The starting design was a 66-residue minibinder that rested its first and third helices against a bacterial muconolactone isomerase domain-containing protein.

Target: MLVLLTADLFKPDSVSAKDFYEVWRKESVAASAAAENGPIKGIWKVAGEYQVIAVVEVESGEQIDEIVHSLPIWSEGYAHIIKNISFKPLSPYSEWAEQLKALAK

Starting design: SVVTPDDQADIDLLNKSLNAHRFTIEELREIIAETARVARTSSSPFLRRWAARLYRRNRRELAARQ

Computed backbone of the complex, before any changes:
């Protein structure tokens, strides 16, 4: 199953700019590895915002929790820079198109 | 299959539960109870397993704060 990951970050006053960008840099290394040889099908930083979006393949809902808590931002004690994180299940657009044939009757 | 309003509400609840690091103790108690209902009642095996994992994680977090 594919899920849409959205992560919104912010820098609280308690975290220096250096530490904020360094933990995010570590995150980016892990994410790049997962994109090359793992479950990330695509990943983007949203221009002008501290927001990352990704398409991730998971086999169960348990893997969502495992993904979040294995991330360097979380595992290195920087969870407080996560303003919001969400996962939305995705359906193939062709499956929706088939459903629409019945709904439009 | 057709997405129902109950599936969307469950997804929204589980995403709220995923952000429990931002919650007070009282909010955490409330989300734990709501997440347990999803784990029991969702027609989606995917959502039930996600809810069950979040329930266990958030129970551990609540215990750590007390």
């Amino acid at each position: 199953m594919l899920v849409l990951l959205t992560a919104d970050l912010f820098k609280p006053d308690s975290v220096s700019a250096k530490d904020f960008y360094e933990v995010w840099r570590k995150e980016s290394v892990a994410a790049s590895a997962a994109a090359e040889n793992g479950p990330i099908k695509g990943i983007w930083k949203v221009a002008g915002e501290y927001q990352v979006i990704a398409v991730v393949e998971v086999e169960s809902g348990e893997q969502i929790d495992e993904i979040v808590h294995s991330l360097p931002i979380w595992s290195e004690g920087y969870a407080h820079i996560i303003k919001n994180i969400s996962f939305k299940p995705l359906s193939p657009y062709s499956e929706w198109a088939e459903q629409l044939k019945a709904l439009a009757k | 299959s057709v997405v129902t309003p109950d599936d969307q509400a469950d997804i929204d609840l589980l995403n709220k539960s995923l952000n429990a690091h931002r919650f007070t103790i009282e909010e955490l108690r409330e989300i734990i109870a709501e997440t347990a209902r999803v784990a029991r009642t969702s027609s989606s095996p995917f959502l039930r397993r996600w809810a069950a994992r979040l329930y266990r994680r958030n129970r551990r977090e609540l215990a750590a704060r007390q």

Binder helix 1 followed a target strand, where binder Asn15 and Asn19 hydrogen-bonded to the backbone of target Phe87 and Ile85. On helix 3, Phe46 and Trp50 covered the target's Gly61 and Ile64, while Arg49, Arg53 and Arg57 paired with its acidic Glu62, Asp65 and Glu66. All structures and binding effects here were computed, and none was measured.

The replacements p.Val2Thr+p.Arg53Tyr were expected to weaken the complex greatly. Binder position 2 had no lasting target contact either way. Tyr53 hydrogen-bonded to target Asp65 but gave up arginine's salt bridges to Asp65 and Glu66, so lost charge pairing was the likelier cause.

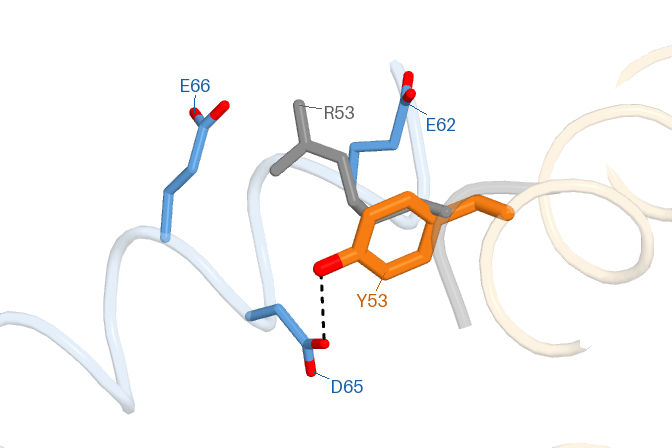
Binder p.Arg53Tyr near target Glu62, Asp65 and Glu66, with the old side chain gray, the new one orange and target residues blue. These views use one predicted model apiece and draw its polar contacts as dashes; the text follows the consensus of the predictions, so the two can differ.

The p.Leu18Pro+p.Phe46Arg design was predicted to bind far worse, and it could not be placed reliably. Binder Leu18 had touched target Val68, Ile85 and Phe87, and Phe46 had covered Met1, Val58 and Ile64. Proline may have disrupted helix 1, while arginine brought charge to a largely nonpolar patch; their effects could not be separated.

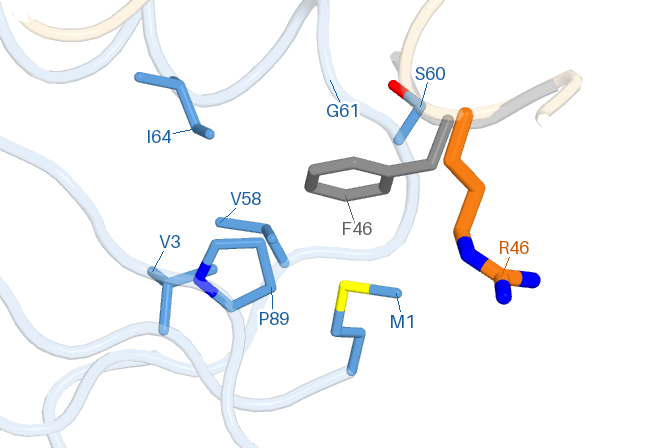
Binder p.Phe46Arg, overlaid on the earlier pose, near target Met1, Val58 and Ile64.

When p.Asp6Ala was introduced into the running best, predicted binding was essentially unchanged. Neither side chain held a target contact. Binder Arg22 lost its hydrogen bond to the target Ile82 backbone, apparently at little cost. The starting design was kept.

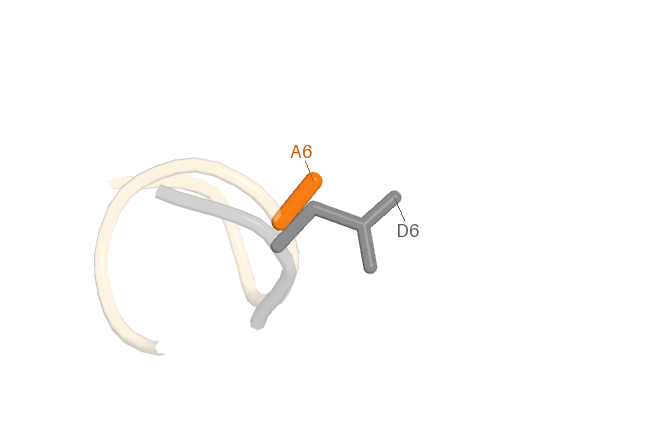
Binder p.Asp6Ala, with no target residue near enough to draw.

The pair p.Phe46Arg+p.Trp50Phe was expected to leave the complex about as strong, and was not adopted. The binder shifted: Arg46 hydrogen-bonded to the target Glu59 backbone, and Phe50 lay against Gly61, Glu62 and Asp65, away from Ile64 and Phe87. New contacts from binder Asp7 and Asp10 may have offset the lost nonpolar packing. Arginine was thus tolerable at 46 in this setting.

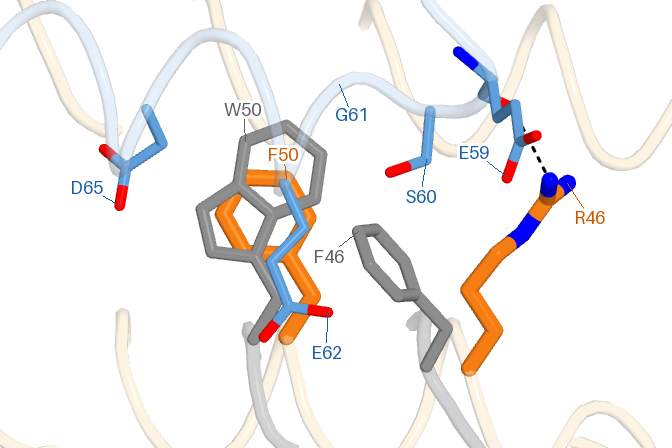
Binder p.Phe46Arg+p.Trp50Phe near target Glu59, Gly61 and Asp65, with the old binder overlaid on the new pose.

With p.Arg53Trp+p.Arg56Tyr, modelled binding was far worse. Binder Trp53 still lay against target Glu62 and Asp65 but could form no salt bridges. Arg56 had only grazed Glu62, and Tyr56 made no lasting contact. Removing positive charges beside an acidic helix probably explained the drop.

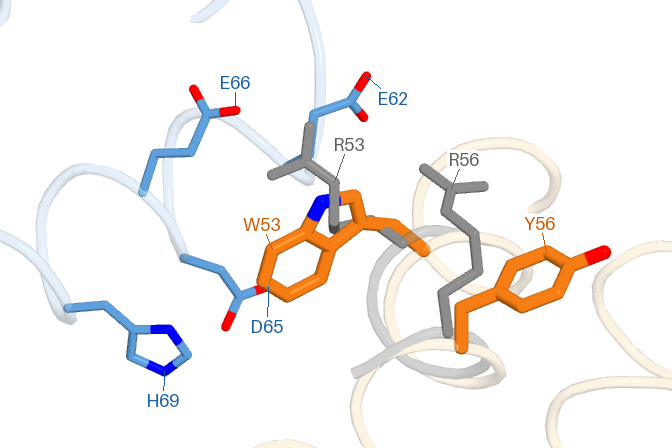
Binder p.Arg53Trp+p.Arg56Tyr near target Glu62, Asp65, Glu66 and His69.

Introducing p.Ala9Leu+p.Arg22Pro weakened predicted binding sharply and left no dependable pose. Binder Ala9 had been clear of the target, whereas Arg22 had bonded to the Ile82 backbone and leaned on Lys83. Proline could not reproduce that reach and may have distorted the end of helix 1.

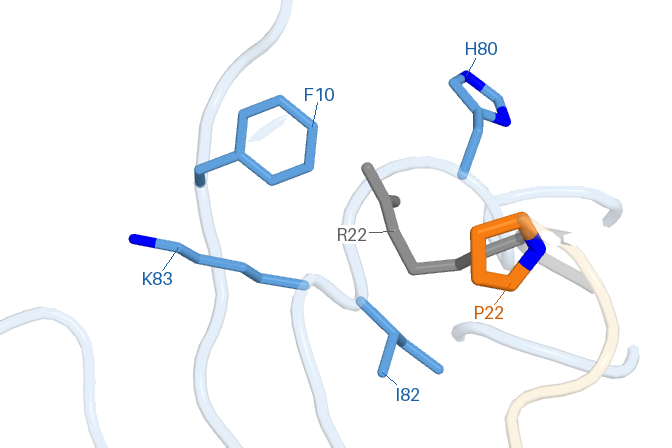
Binder p.Arg22Pro, overlaid on the earlier pose, near target Phe10, Ile82 and Lys83.

The pair p.Ser17Ala+p.Leu54Met was expected to strengthen the complex, and it became the running best. Binder position 17 stayed off the target, but the longer, flexible Met54 settled against target Asp65, which leucine had only brushed. Either that packing or alanine's greater helix preference could have helped.

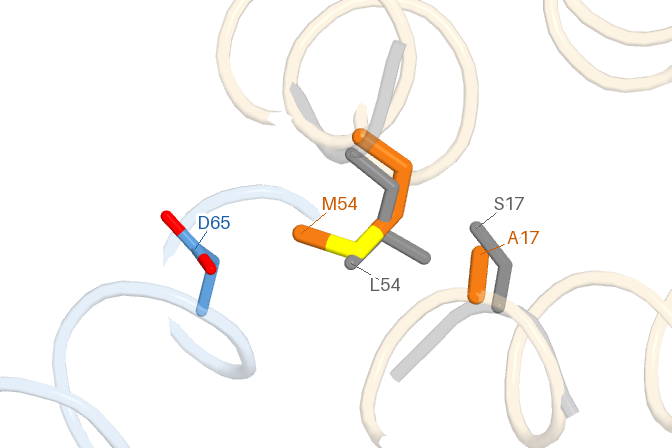
Binder p.Ser17Ala+p.Leu54Met, with target Asp65.

The p.Asn15Ser design was predicted to bind far worse. Binder Ser15 kept the hydrogen bond to the target Phe87 backbone and traded packing on Ser86 for a hydrogen bond, while binder Asp12 gained a salt bridge to target Lys88. The shorter side chain may have fitted the strand less well, but the contacts did not account for so large a loss.

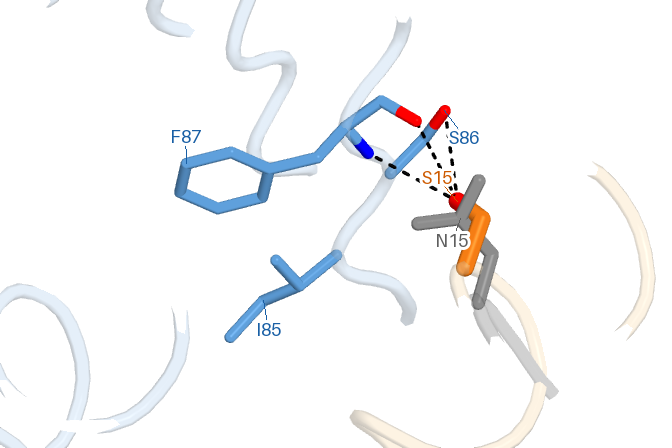
Binder p.Asn15Ser near target Ile85, Ser86 and Phe87.

When p.Phe46Tyr was introduced, modelled binding fell steeply. Binder Tyr46 touched the same target residues as phenylalanine: Met1, Val58, Ser60, Gly61 and Ile64. The contacts gave no explanation, though burying a hydroxyl without a partner could have been costly.

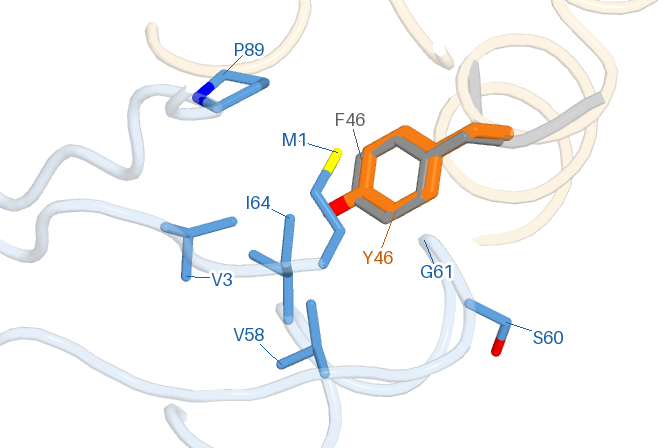
Binder p.Phe46Tyr near target Met1, Val58, Gly61 and Ile64.

The pair p.Asn15Thr+p.Arg22Ile was expected to weaken the complex severely, and its placement was uncertain. Binder Asn15 and Arg22 had bonded to the target backbone at Phe87 and Ile82. Both new residues were beta-branched, which helices accommodate poorly, and isoleucine had no side-chain hydrogen-bond donor. Either could have loosened helix 1.

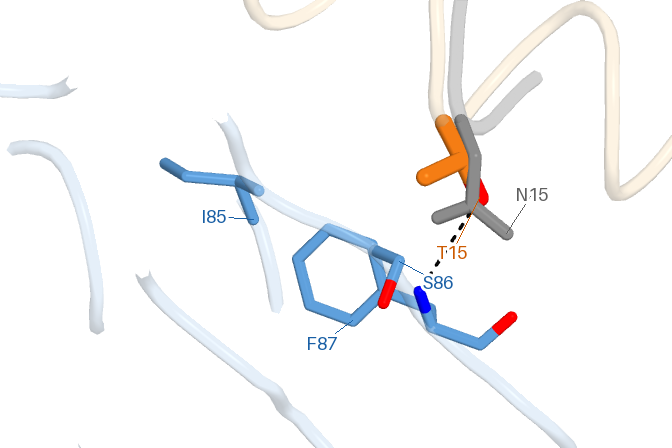
Binder p.Asn15Thr near target Ile85, Ser86 and Phe87.

The p.Ile11Tyr+p.Arg57Ile design was computed to bind far worse. Binder Tyr11 rested on target Pro89, as isoleucine had. Ile57 still touched target His69 but lost arginine's hydrogen bond to it and the salt bridge to Asp65, making position 57 the likelier source of harm.

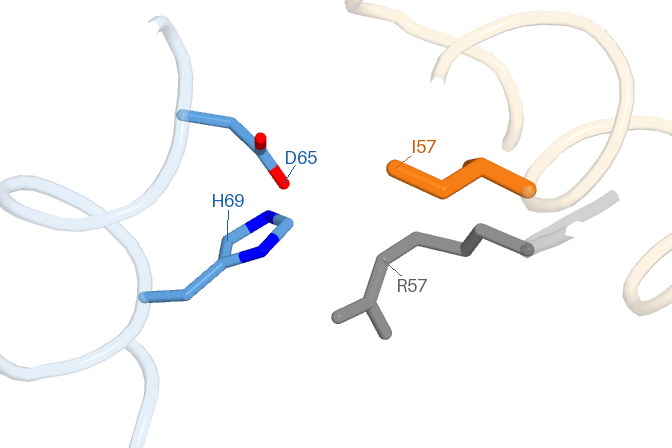
Binder p.Arg57Ile near target Asp65 and His69.

Introducing p.Phe46Glu+p.Arg49His greatly weakened predicted binding, and no trustworthy pose emerged. Binder Phe46 had covered the target's Met1 and Val58, while Arg49 was only lightly touching Ser60, Gly61 and Glu62 in the running best. The pair removed an aromatic ring and made the binder more negative near target Glu59 and Glu62, both plausibly unfavorable.

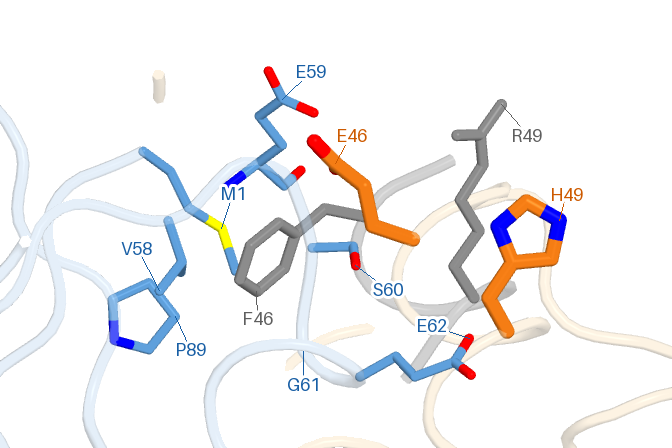
Binder p.Phe46Glu+p.Arg49His near target Met1, Val58, Glu59 and Glu62.

The replacement p.Arg53Asp was expected to weaken the complex greatly. Binder Arg53 had formed salt bridges with target Asp65 and Glu66, whereas Asp53 put negative charge close to Glu62 and Asp65. Attraction had presumably turned to repulsion.

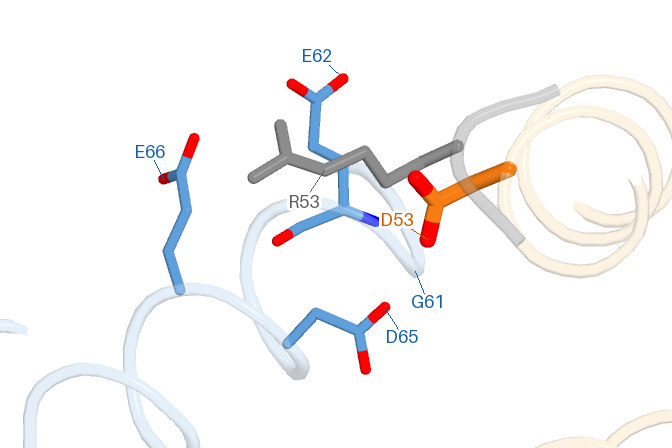
Binder p.Arg53Asp near target Glu62, Asp65 and Glu66.

The p.Leu18Gly design was predicted to bind far worse. In the running best, binder Leu18 lay against target Ile64 and Phe87, but Gly18 only skimmed Trp74 and Ile85. Glycine probably left a nonpolar gap and made the helix less stable.

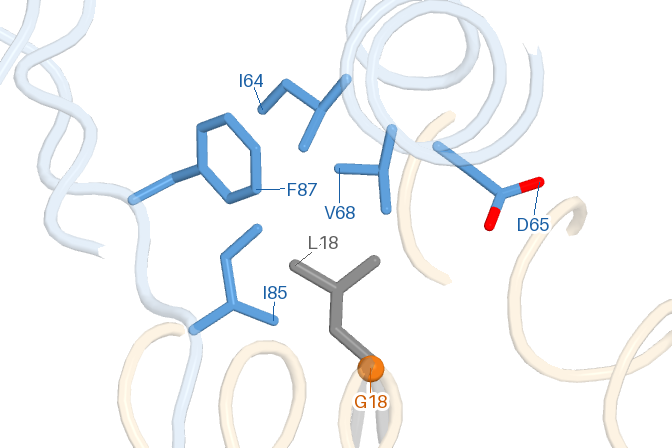
Binder p.Leu18Gly near target Ile64, Val68, Ile85 and Phe87.

When p.Trp50Leu was introduced, predicted binding improved, and this design became the running best. Binder Leu50 kept tryptophan's contacts with target Gly61 and Ile64 and also reached Phe87. Binder Ile11, Leu14 and Asn15 gained contact with that ring too, although Leu18 left Ile64 and Phe87, and Met54 eased off Asp65. The smaller side chain may have let both helices fit better around Phe87.

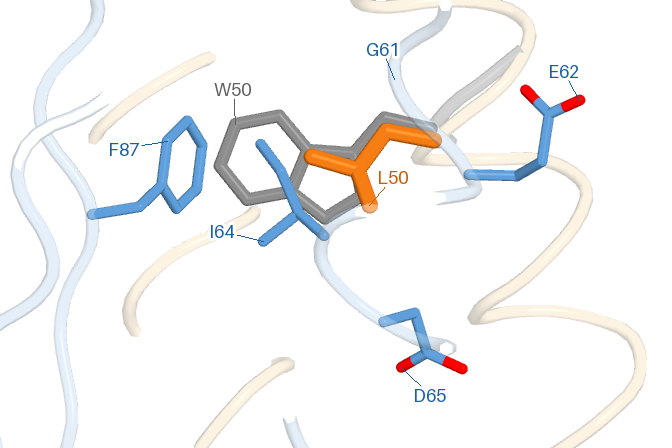
Binder p.Trp50Leu near target Gly61, Ile64 and Phe87.

The pair p.Asn15His+p.Arg53Lys was expected to weaken the complex greatly. Binder His15 preserved asparagine's contacts with target Ser86 and Phe87. Lys53 remained positive but paired with target Glu62 and Glu66 instead of Asp65. Arginine's broad guanidinium group may have suited Asp65 better, though histidine's bulk could also have mattered.

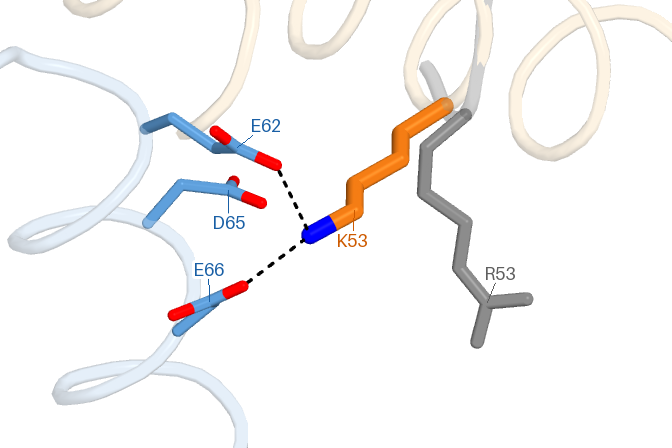
Binder p.Arg53Lys near target Glu62, Asp65 and Glu66, with the old binder overlaid on the new pose.

The p.Met54His design was computed to bind far worse. Binder His54 pressed on target Asp65, which methionine by then only grazed, but the binder shifted and its Leu18 lost target Ile85. The rigid ring may have pushed the helices out of position.

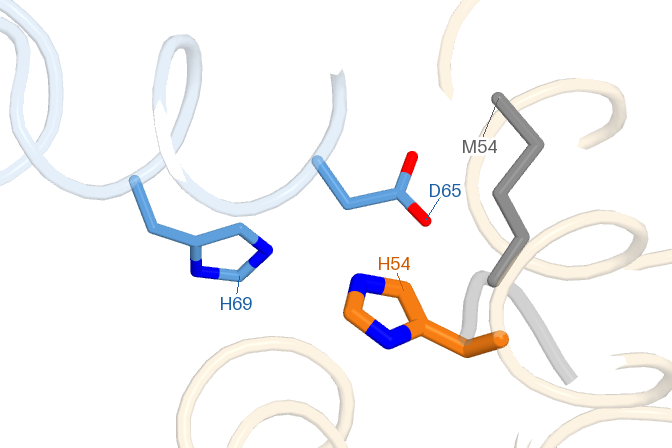
Binder p.Met54His near target Asp65 and His69.

The best design overall carried p.Ser17Ala+p.Trp50Leu+p.Leu54Met. It was predicted to bind far better than the starting design, with a confidently modelled interface.

Final design: SVVTPDDQADIDLLNKALNAHRFTIEELREIIAETARVARTSSSPFLRRLAARMYRRNRRELAARQ

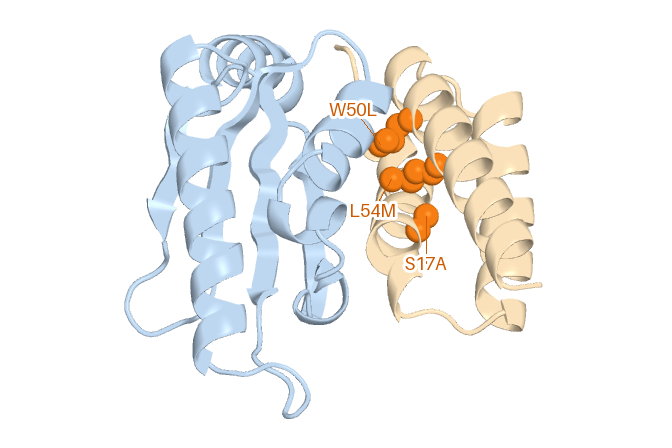
The final complex, with the target pale blue, the binder pale orange and side chains that differed from the start as orange spheres.

The predictions favored a binder that combined nonpolar packing, backbone hydrogen bonds and positive charge. The packing came from binder Phe46 over target Met1, Val58 and Ile64, leucine rather than tryptophan at 50 beside Phe87, and Leu18 against the strand. Binder Asn15 was preferred for bonding to that strand, supported by Asn19, His21 and Arg22, although positions 19 and 21 were never varied. The target's acidic helix favored arginines at binder 53 and 57, both paired with Asp65, with Arg49 beside Glu62. Ala17 and Met54 were favored as a pair.

The predictions argued against acid at binder 53, tyrosine at 46, serine at 15, glycine at 18 and histidine at 54. Less directly, since these came in pairs, they disfavored proline in helix 1 and any other loss of Arg53 or Arg57, even to lysine at 53.